A binder for this site on a 3'-5' exonuclease from Oceanospirillaceae had to solve two chemical problems at once. Nonpolar side chains on a helix and its neighboring loops offered surface to bury, while the acids, bases and histidines around them needed polar partners or continued access to water.

Target sequence: MTWLRQAFSKMAPTFSLFTPKPLPDTLVCLDTETTSMNVKDAQLLSIGAVRIRNGVIQGEEKFDVLVKREDSETTDHDEHTAIPIHRILPQDSQQGIPLEQALTSLRLFIGHAPIVGYNIDFDRKVLEKHLGAKLKNDFIEVSDQFLKRETRRRMSSAPGGHIDLSFDHICETLDVPVFARHSALGDAITTAMVYLKLR

Starting antibody Fv: VH: QVQLQQPGSELVRPGASVKLSCKASGYTREFPLVHWVKQRPGQGLEWIGNIIPALGFTNYNEKFKRKATLTVDTSSNTAYMELSSLTSEDSAVYFCTVNDFAYWGQGTSVTVSS VL: DVVMTQTPLSLPVSLGDQASISCRSSQSLVNSNKYVYLHWYLQKPGQSPKLLIYKASNRRSGVPDRFSGSGSGTDFTLKISRVEAEDLGVYFCSQDYYDPITFGGGTKLEIK

Every structure and every effect on binding described here came from computational prediction, not from measurement. Numbering runs sequentially along each chain, not by an antibody scheme. Binder residues carry the label VH or VL, and unlabeled residues belong to the target.

In the starting model, VH covered the nonpolar group of I57, P177, F179, I189 and M193, with salt bridges to D175 and K197 alongside. VL faced the more polar surface of D168, H169, R181 and H182. Each mutant was built from, and compared with, the best design so far, called the incumbent.

The first mutant combined VH F57I with VL D99E, and predicted affinity fell sharply. VH F57, in CDR-H2, had rested against G59, F179 and I189, while VL D99, in CDR-L3, had formed a salt bridge with R87. One swap shrank a hydrophobic side chain and the other lengthened an acid. The mutant could not be placed reliably on the target, so neither could be singled out.

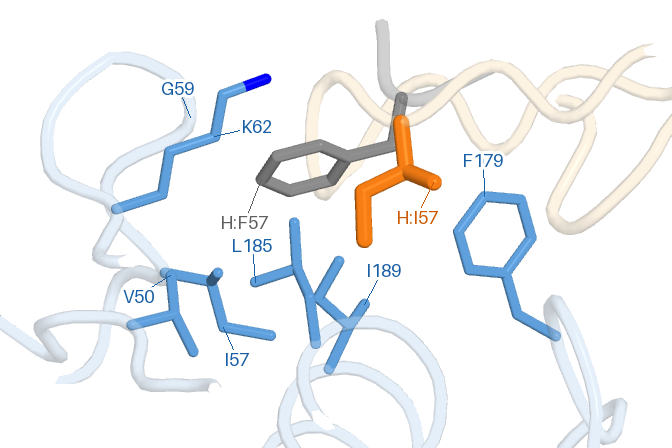
VH F57I overlaid on the incumbent's pose near G59, F179 and I189, with the old side chain gray, the new one orange and target residues blue. Only one of the repeated predictions is pictured each time, with dashes for its possible hydrogen bonds; the description keeps to bonds found in a majority of the models.

VH L33Y with VL Y97R was predicted to be severely damaging. VH L33, in CDR-H1, had lain against P177 and F179. VL Y97 had contacted R181 and H182, with a backbone hydrogen bond to the latter. No dependable binding geometry emerged. Tyrosine may have crowded the leucine's space, or the new arginine may have been repelled by R181.

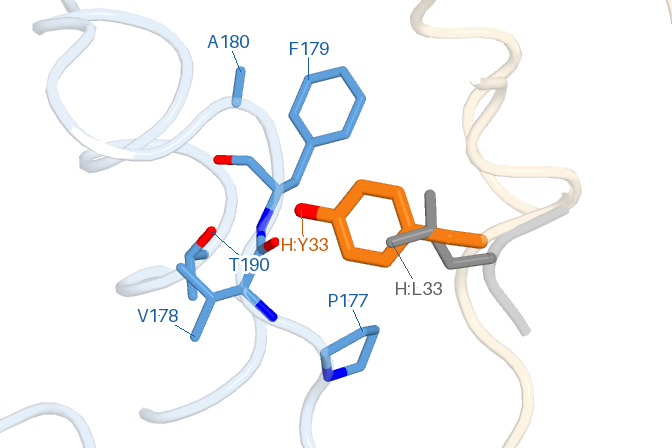
VH L33Y overlaid on the incumbent's pose beside P177 and F179.

Predicted affinity decreased steeply with VH L33F/N50E. Both original residues had touched F179, and the mutant's position on the target was too uncertain to read new contacts. A bulkier ring and a charge beside a nonpolar surface were both plausible liabilities, since burying a carboxylate strips away its water.

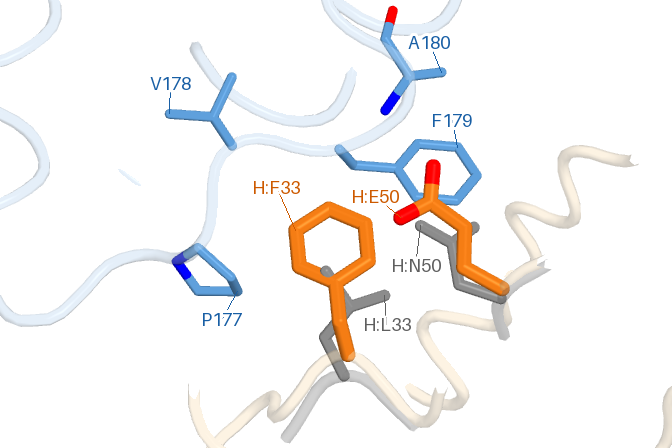
VH L33F/N50E overlaid on the incumbent's pose near P177, F179 and A180.

VL Y35R/Y97E left predicted affinity essentially unchanged. In CDR-L1, VL R35 kept the tyrosine's contact with D168 and H169, gave up its hydrogen bond to H169, and formed salt bridges with D164 and E172. VL E97 still hydrogen-bonded to H182 but no longer lay against R181. Arginine suited the acidic surroundings, yet gains and losses apparently balanced, and the starting design remained the incumbent.

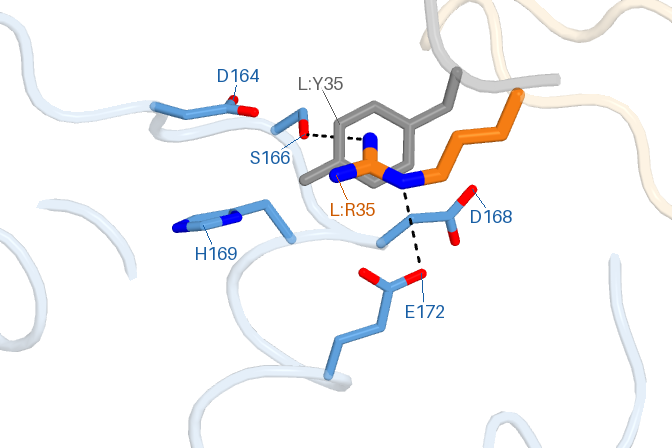
VL Y35R among D164, D168, H169 and E172.

Pairing VH F57I with VL Y37A was expected to hurt badly. VL Y37 had hydrogen-bonded to D168 and leaned against both D168 and R181, jobs that a methyl group could hardly take over. The model found no convincing arrangement for the complex. Losing the tyrosine was a reasonable suspect, although the ring of VH F57 had been removed too.

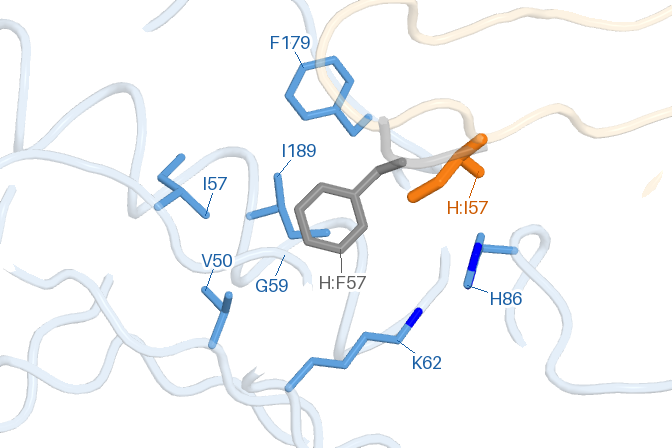
VH F57I with G59, F179 and I189 nearby.

With VH F31W/F57I and VL N33S, predicted affinity rose. VH W31, in CDR-H1, kept the phenylalanine's contacts with M193 and K197 and extended to L196, plausibly burying more of that helix. VH I57 covered G59, F179 and I189 as its predecessor had, so isoleucine could serve there in this combination. VL S33 lost the asparagine's contact with S166, while VL Y35 gained a hydrogen bond to E172. Credit could not be divided, and all three swaps entered the new incumbent.

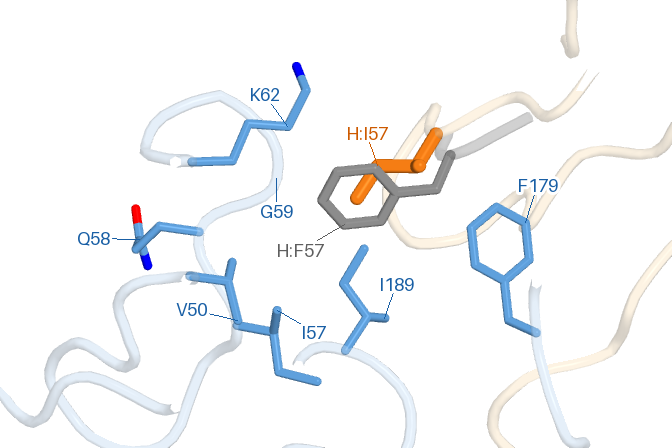
VH F57I and its surroundings, including G59, F179 and I189.

VL Q27R/D99H brought a large decrease in predicted affinity. VL Q27 had only grazed P84, and the arginine found no lasting partner. VL H99 lost the aspartate's salt bridge to R87 and merely brushed R181. The antibody shifted on the target, and VL Y97 slipped off R181. Making the binder more positive near these target arginines may have been unfavorable.

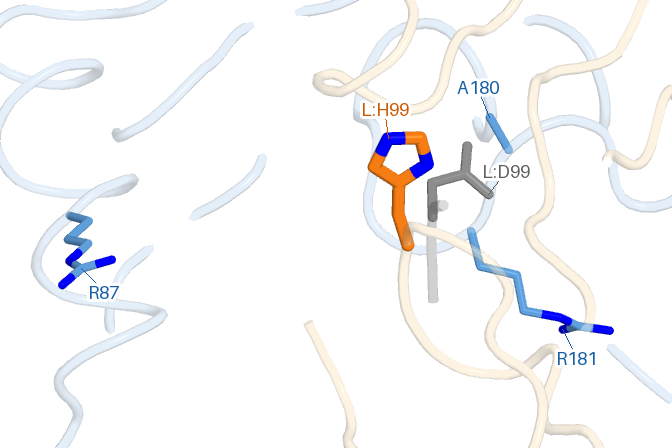
VL D99H near R87, A180 and R181.

VH P53L/T58S was predicted to be advantageous and became the incumbent. Neither CDR-H2 position did much directly: VH residue 53 had no consistent target contact before or after, and VH residue 58 only skimmed F179. Elsewhere, VH W31 reached the target's I57 and VL S33 hydrogen-bonded to S166, while VH E30 lost its salt bridge to K197. Replacing proline may have let the loop settle differently, but direct contacts did not explain the gain.

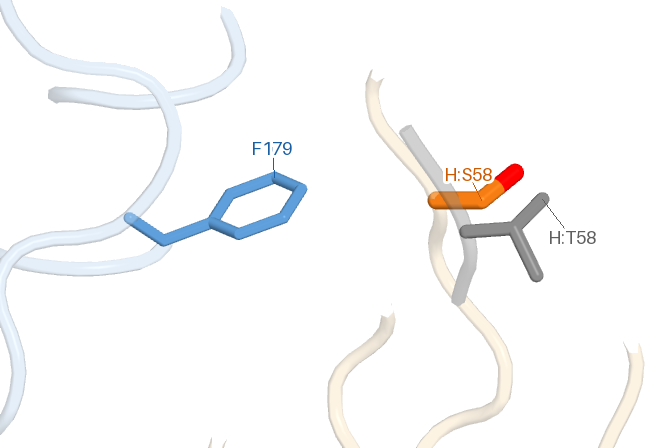
VH T58S next to F179.

For VH L33A with VL Y35N, predicted affinity fell a long way. VH A33 lost F179 and scarcely reached P177. VL Y35 had spanned D168, H169 and E172, hydrogen-bonding to the last two, whereas asparagine made only glancing contact with S166 and D168. The binder moved, and the bond from VL S33 to S166 disappeared. Both replacements were probably too short to span their gaps.

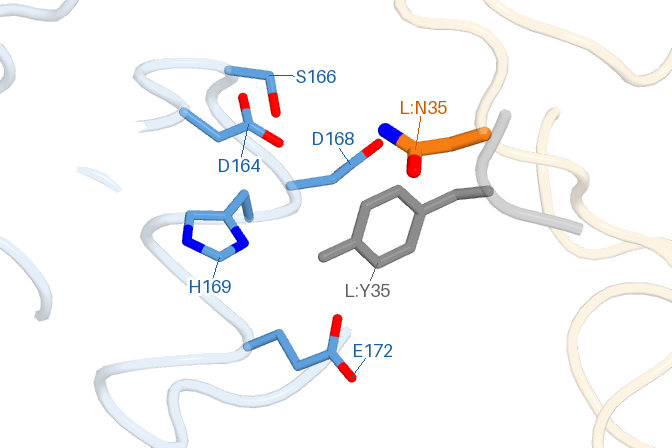
VL Y35N with S166, D168, H169 and E172.

VH E30D with VL D99Y was predicted to be tolerated, with no clear gain, and was not kept. VH D30 made a salt bridge to K197, which the glutamate by then hardly touched. VL Y99 exchanged the R87 salt bridge for contact with A180 and R181. That bridge therefore seemed replaceable, which weakened the case for blaming the VL Q27R/D99H result on its loss alone.

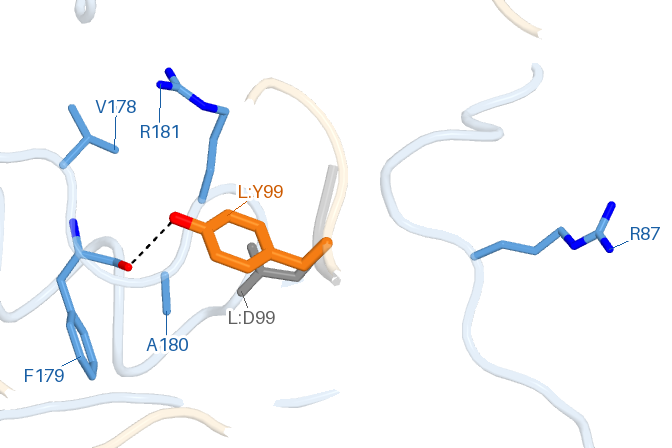
VL D99Y near R87, A180 and R181.

Predicted affinity decreased with VH L33I/I52A. VH I33 still met P177 and F179, but VH A52, in CDR-H2, retained only F179 where isoleucine had also reached M193. New contacts from VH L55 to G59 and from VH I57 to K62 did not make up the difference. Thinner coverage of the hydrophobic patch was a likely cause, though the altered branching at VH position 33 could have contributed.

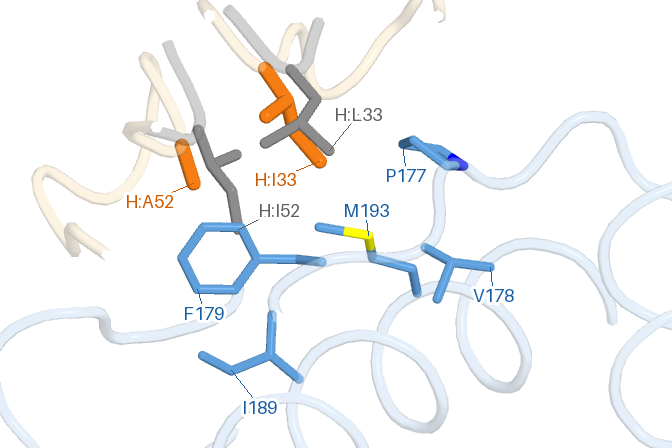
VH L33I/I52A facing P177, F179 and M193.

At the same positions, VH L33V/I52T was expected to hurt severely. The original side chains had together covered P177, F179 and M193, and the mutant yielded no trustworthy complex. Valine shortened one, while threonine shortened the other and brought a hydroxyl to a nonpolar surface. Every mutant that replaced VH L33 had now fared worse, although each also carried a second swap.

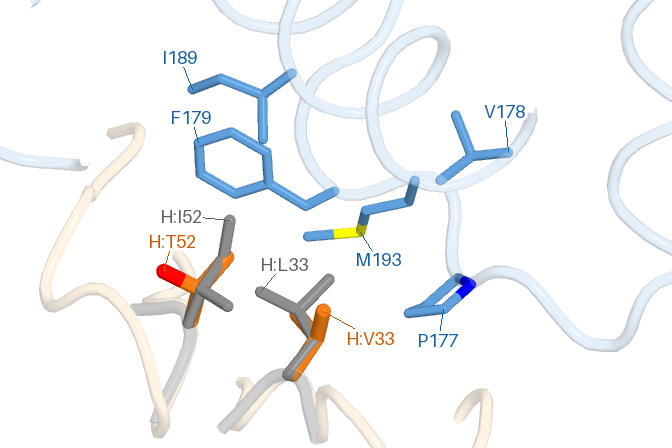
VH L33V/I52T with P177, F179 and M193.

VL D96P/Y98H made little difference to predicted affinity, so the incumbent stood. VL D96 had made a backbone hydrogen bond to R181, which the proline only brushed. VL H98 lost the tyrosine's faint contact with P84, and VL Y35 lost its hydrogen bond to E172. These interactions appeared to be dispensable in this setting.

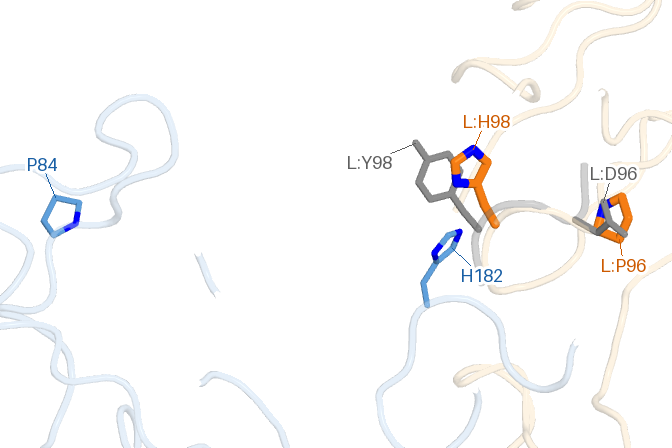
VL D96P/Y98H with P84 and H182.

VH N59M with VL Q27M was predicted to be damaging. VH M59, in CDR-H2, touched F179 and A180 just as asparagine had, so the greasier side chain gained no new partner. VL M27 lost the glutamine's marginal contact with P84, and VL S33 no longer bonded to S166. These small changes did not clearly account for the decline.

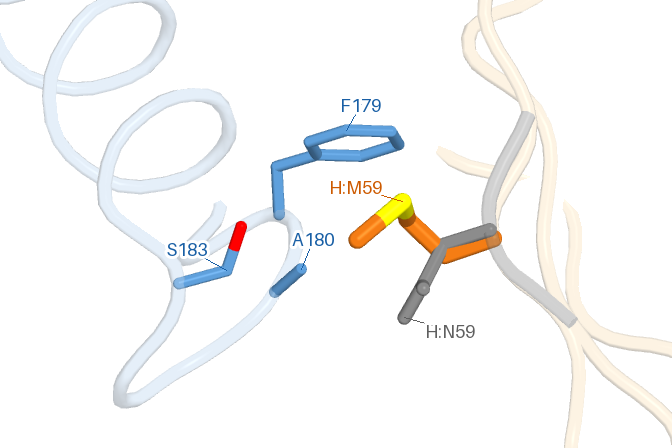
VH N59M beside F179 and A180.

Predicted affinity increased with VL Y97E/D99E, and this mutant took over as the incumbent. VL E97 gave up contact with R181 but kept the backbone hydrogen bond to H182 and added another to that residue. VL E99 left R87 to lie against A180. In CDR-L1, VL S33 switched its hydrogen bond from S166 to D168, while VL N31 lost its bond to D168 and VL Y35 its bond to E172. Extra negative charge may have suited the neighborhood of R181 and H182. Both swaps had appeared earlier in mutants that brought no gain, so their value probably depended on context.

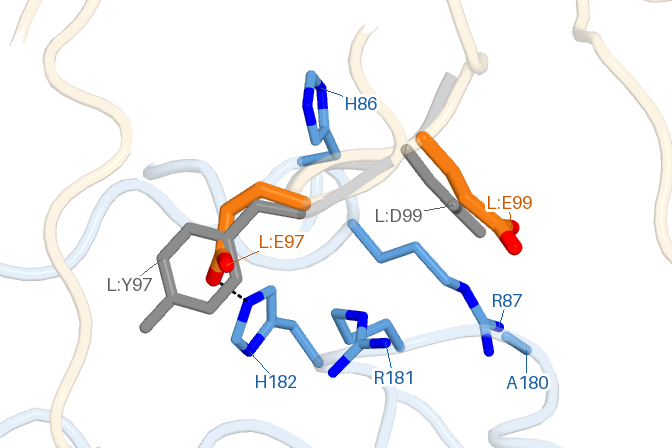
VL Y97E/D99E near R87, A180, R181 and H182.

VH E30D with VL Y35G lowered predicted affinity. VH D30 again paired with K197, but glycine abandoned the tyrosine's contacts with D168, H169 and E172. VL S33 and VL Y37 also lost contacts with D168, although VL K34 moved against it. Because VH E30D had been tolerated in another mutant, the missing tyrosine was the likelier cause. Among the replacements at VL position 35, only the long arginine had preserved contact with H169.

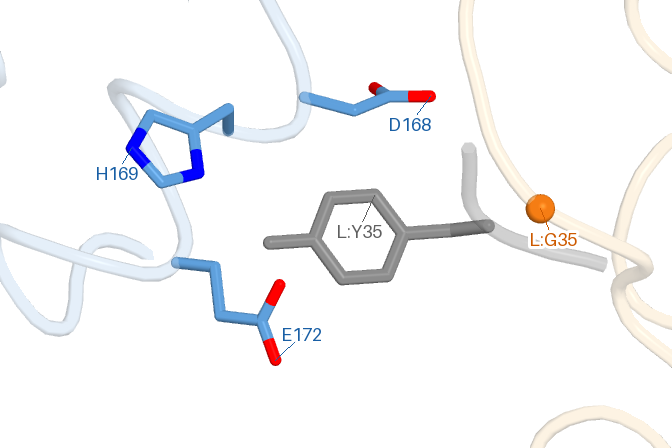
VL Y35G opposite D168, H169 and E172.

VH R29Y/E30D was predicted to be neutral and was not adopted. In CDR-H1, VH Y29 stayed against D175 but could not reproduce the arginine's salt bridge, while VH D30 formed one with K197. One ion pair may have offset the other, or both may have contributed little, as is common where water competes for charges.

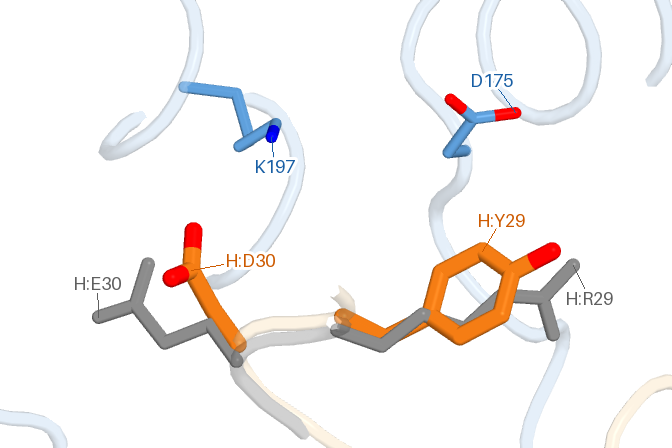
VH R29Y/E30D with D175 and K197.

The best design overall carried VH F31W/P53L/F57I/T58S and VL N33S/Y97E/D99E. Its predicted affinity was far higher than that of the start, and its interface was modelled with confidence.

Final sequences: VH: QVQLQQPGSELVRPGASVKLSCKASGYTREWPLVHWVKQRPGQGLEWIGNIILALGISNYNEKFKRKATLTVDTSSNTAYMELSSLTSEDSAVYFCTVNDFAYWGQGTSVTVSS VL: DVVMTQTPLSLPVSLGDQASISCRSSQSLVNSSKYVYLHWYLQKPGQSPKLLIYKASNRRSGVPDRFSGSGSGTDFTLKISRVEAEDLGVYFCSQDEYEPITFGGGTKLEIK

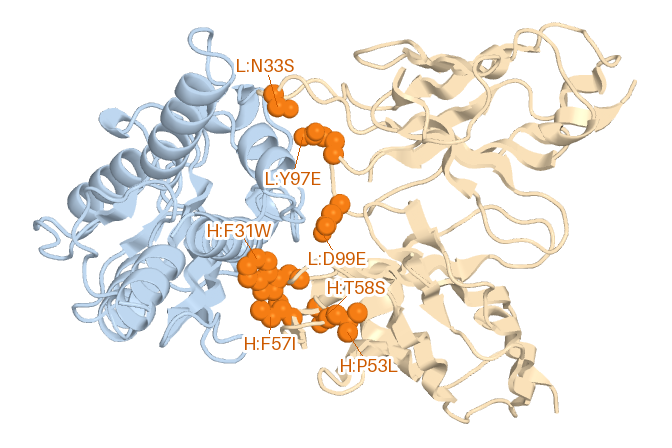
The whole final complex, with the target pale blue, the binder pale orange and side chains that differ from the start as orange spheres.

The predictions favored a well-fitted hydrophobic cover for F179 and its neighbors. That meant leucine at VH 33 against P177 and F179, isoleucine at VH 52 reaching M193, and a hydrophobe at VH 57 over G59, F179 and I189. A large aromatic at VH 31 spanned the target's I57, M193, L196 and K197, and VH L53 and VH S58 belonged to the favored loop despite making little or no contact.

On the polar side, the predictions favored tyrosine at VL 37 against D168 and R181, and a long hydrogen-bonding side chain at VL 35 across D168, H169 and E172. VL S33 bonded to D168 and VL K55 paired with E172 in the final model, while glutamates at VL 97 and VL 99 met H182 and A180. Salt bridges to R87, D175 and K197 looked negotiable. The changes to avoid, all inferred from combined swaps, were resizing or reshaping VH L33, shrinking VH I52, placing a charge against F179, truncating VL Y35 or VL Y37, and bringing basic side chains toward R181.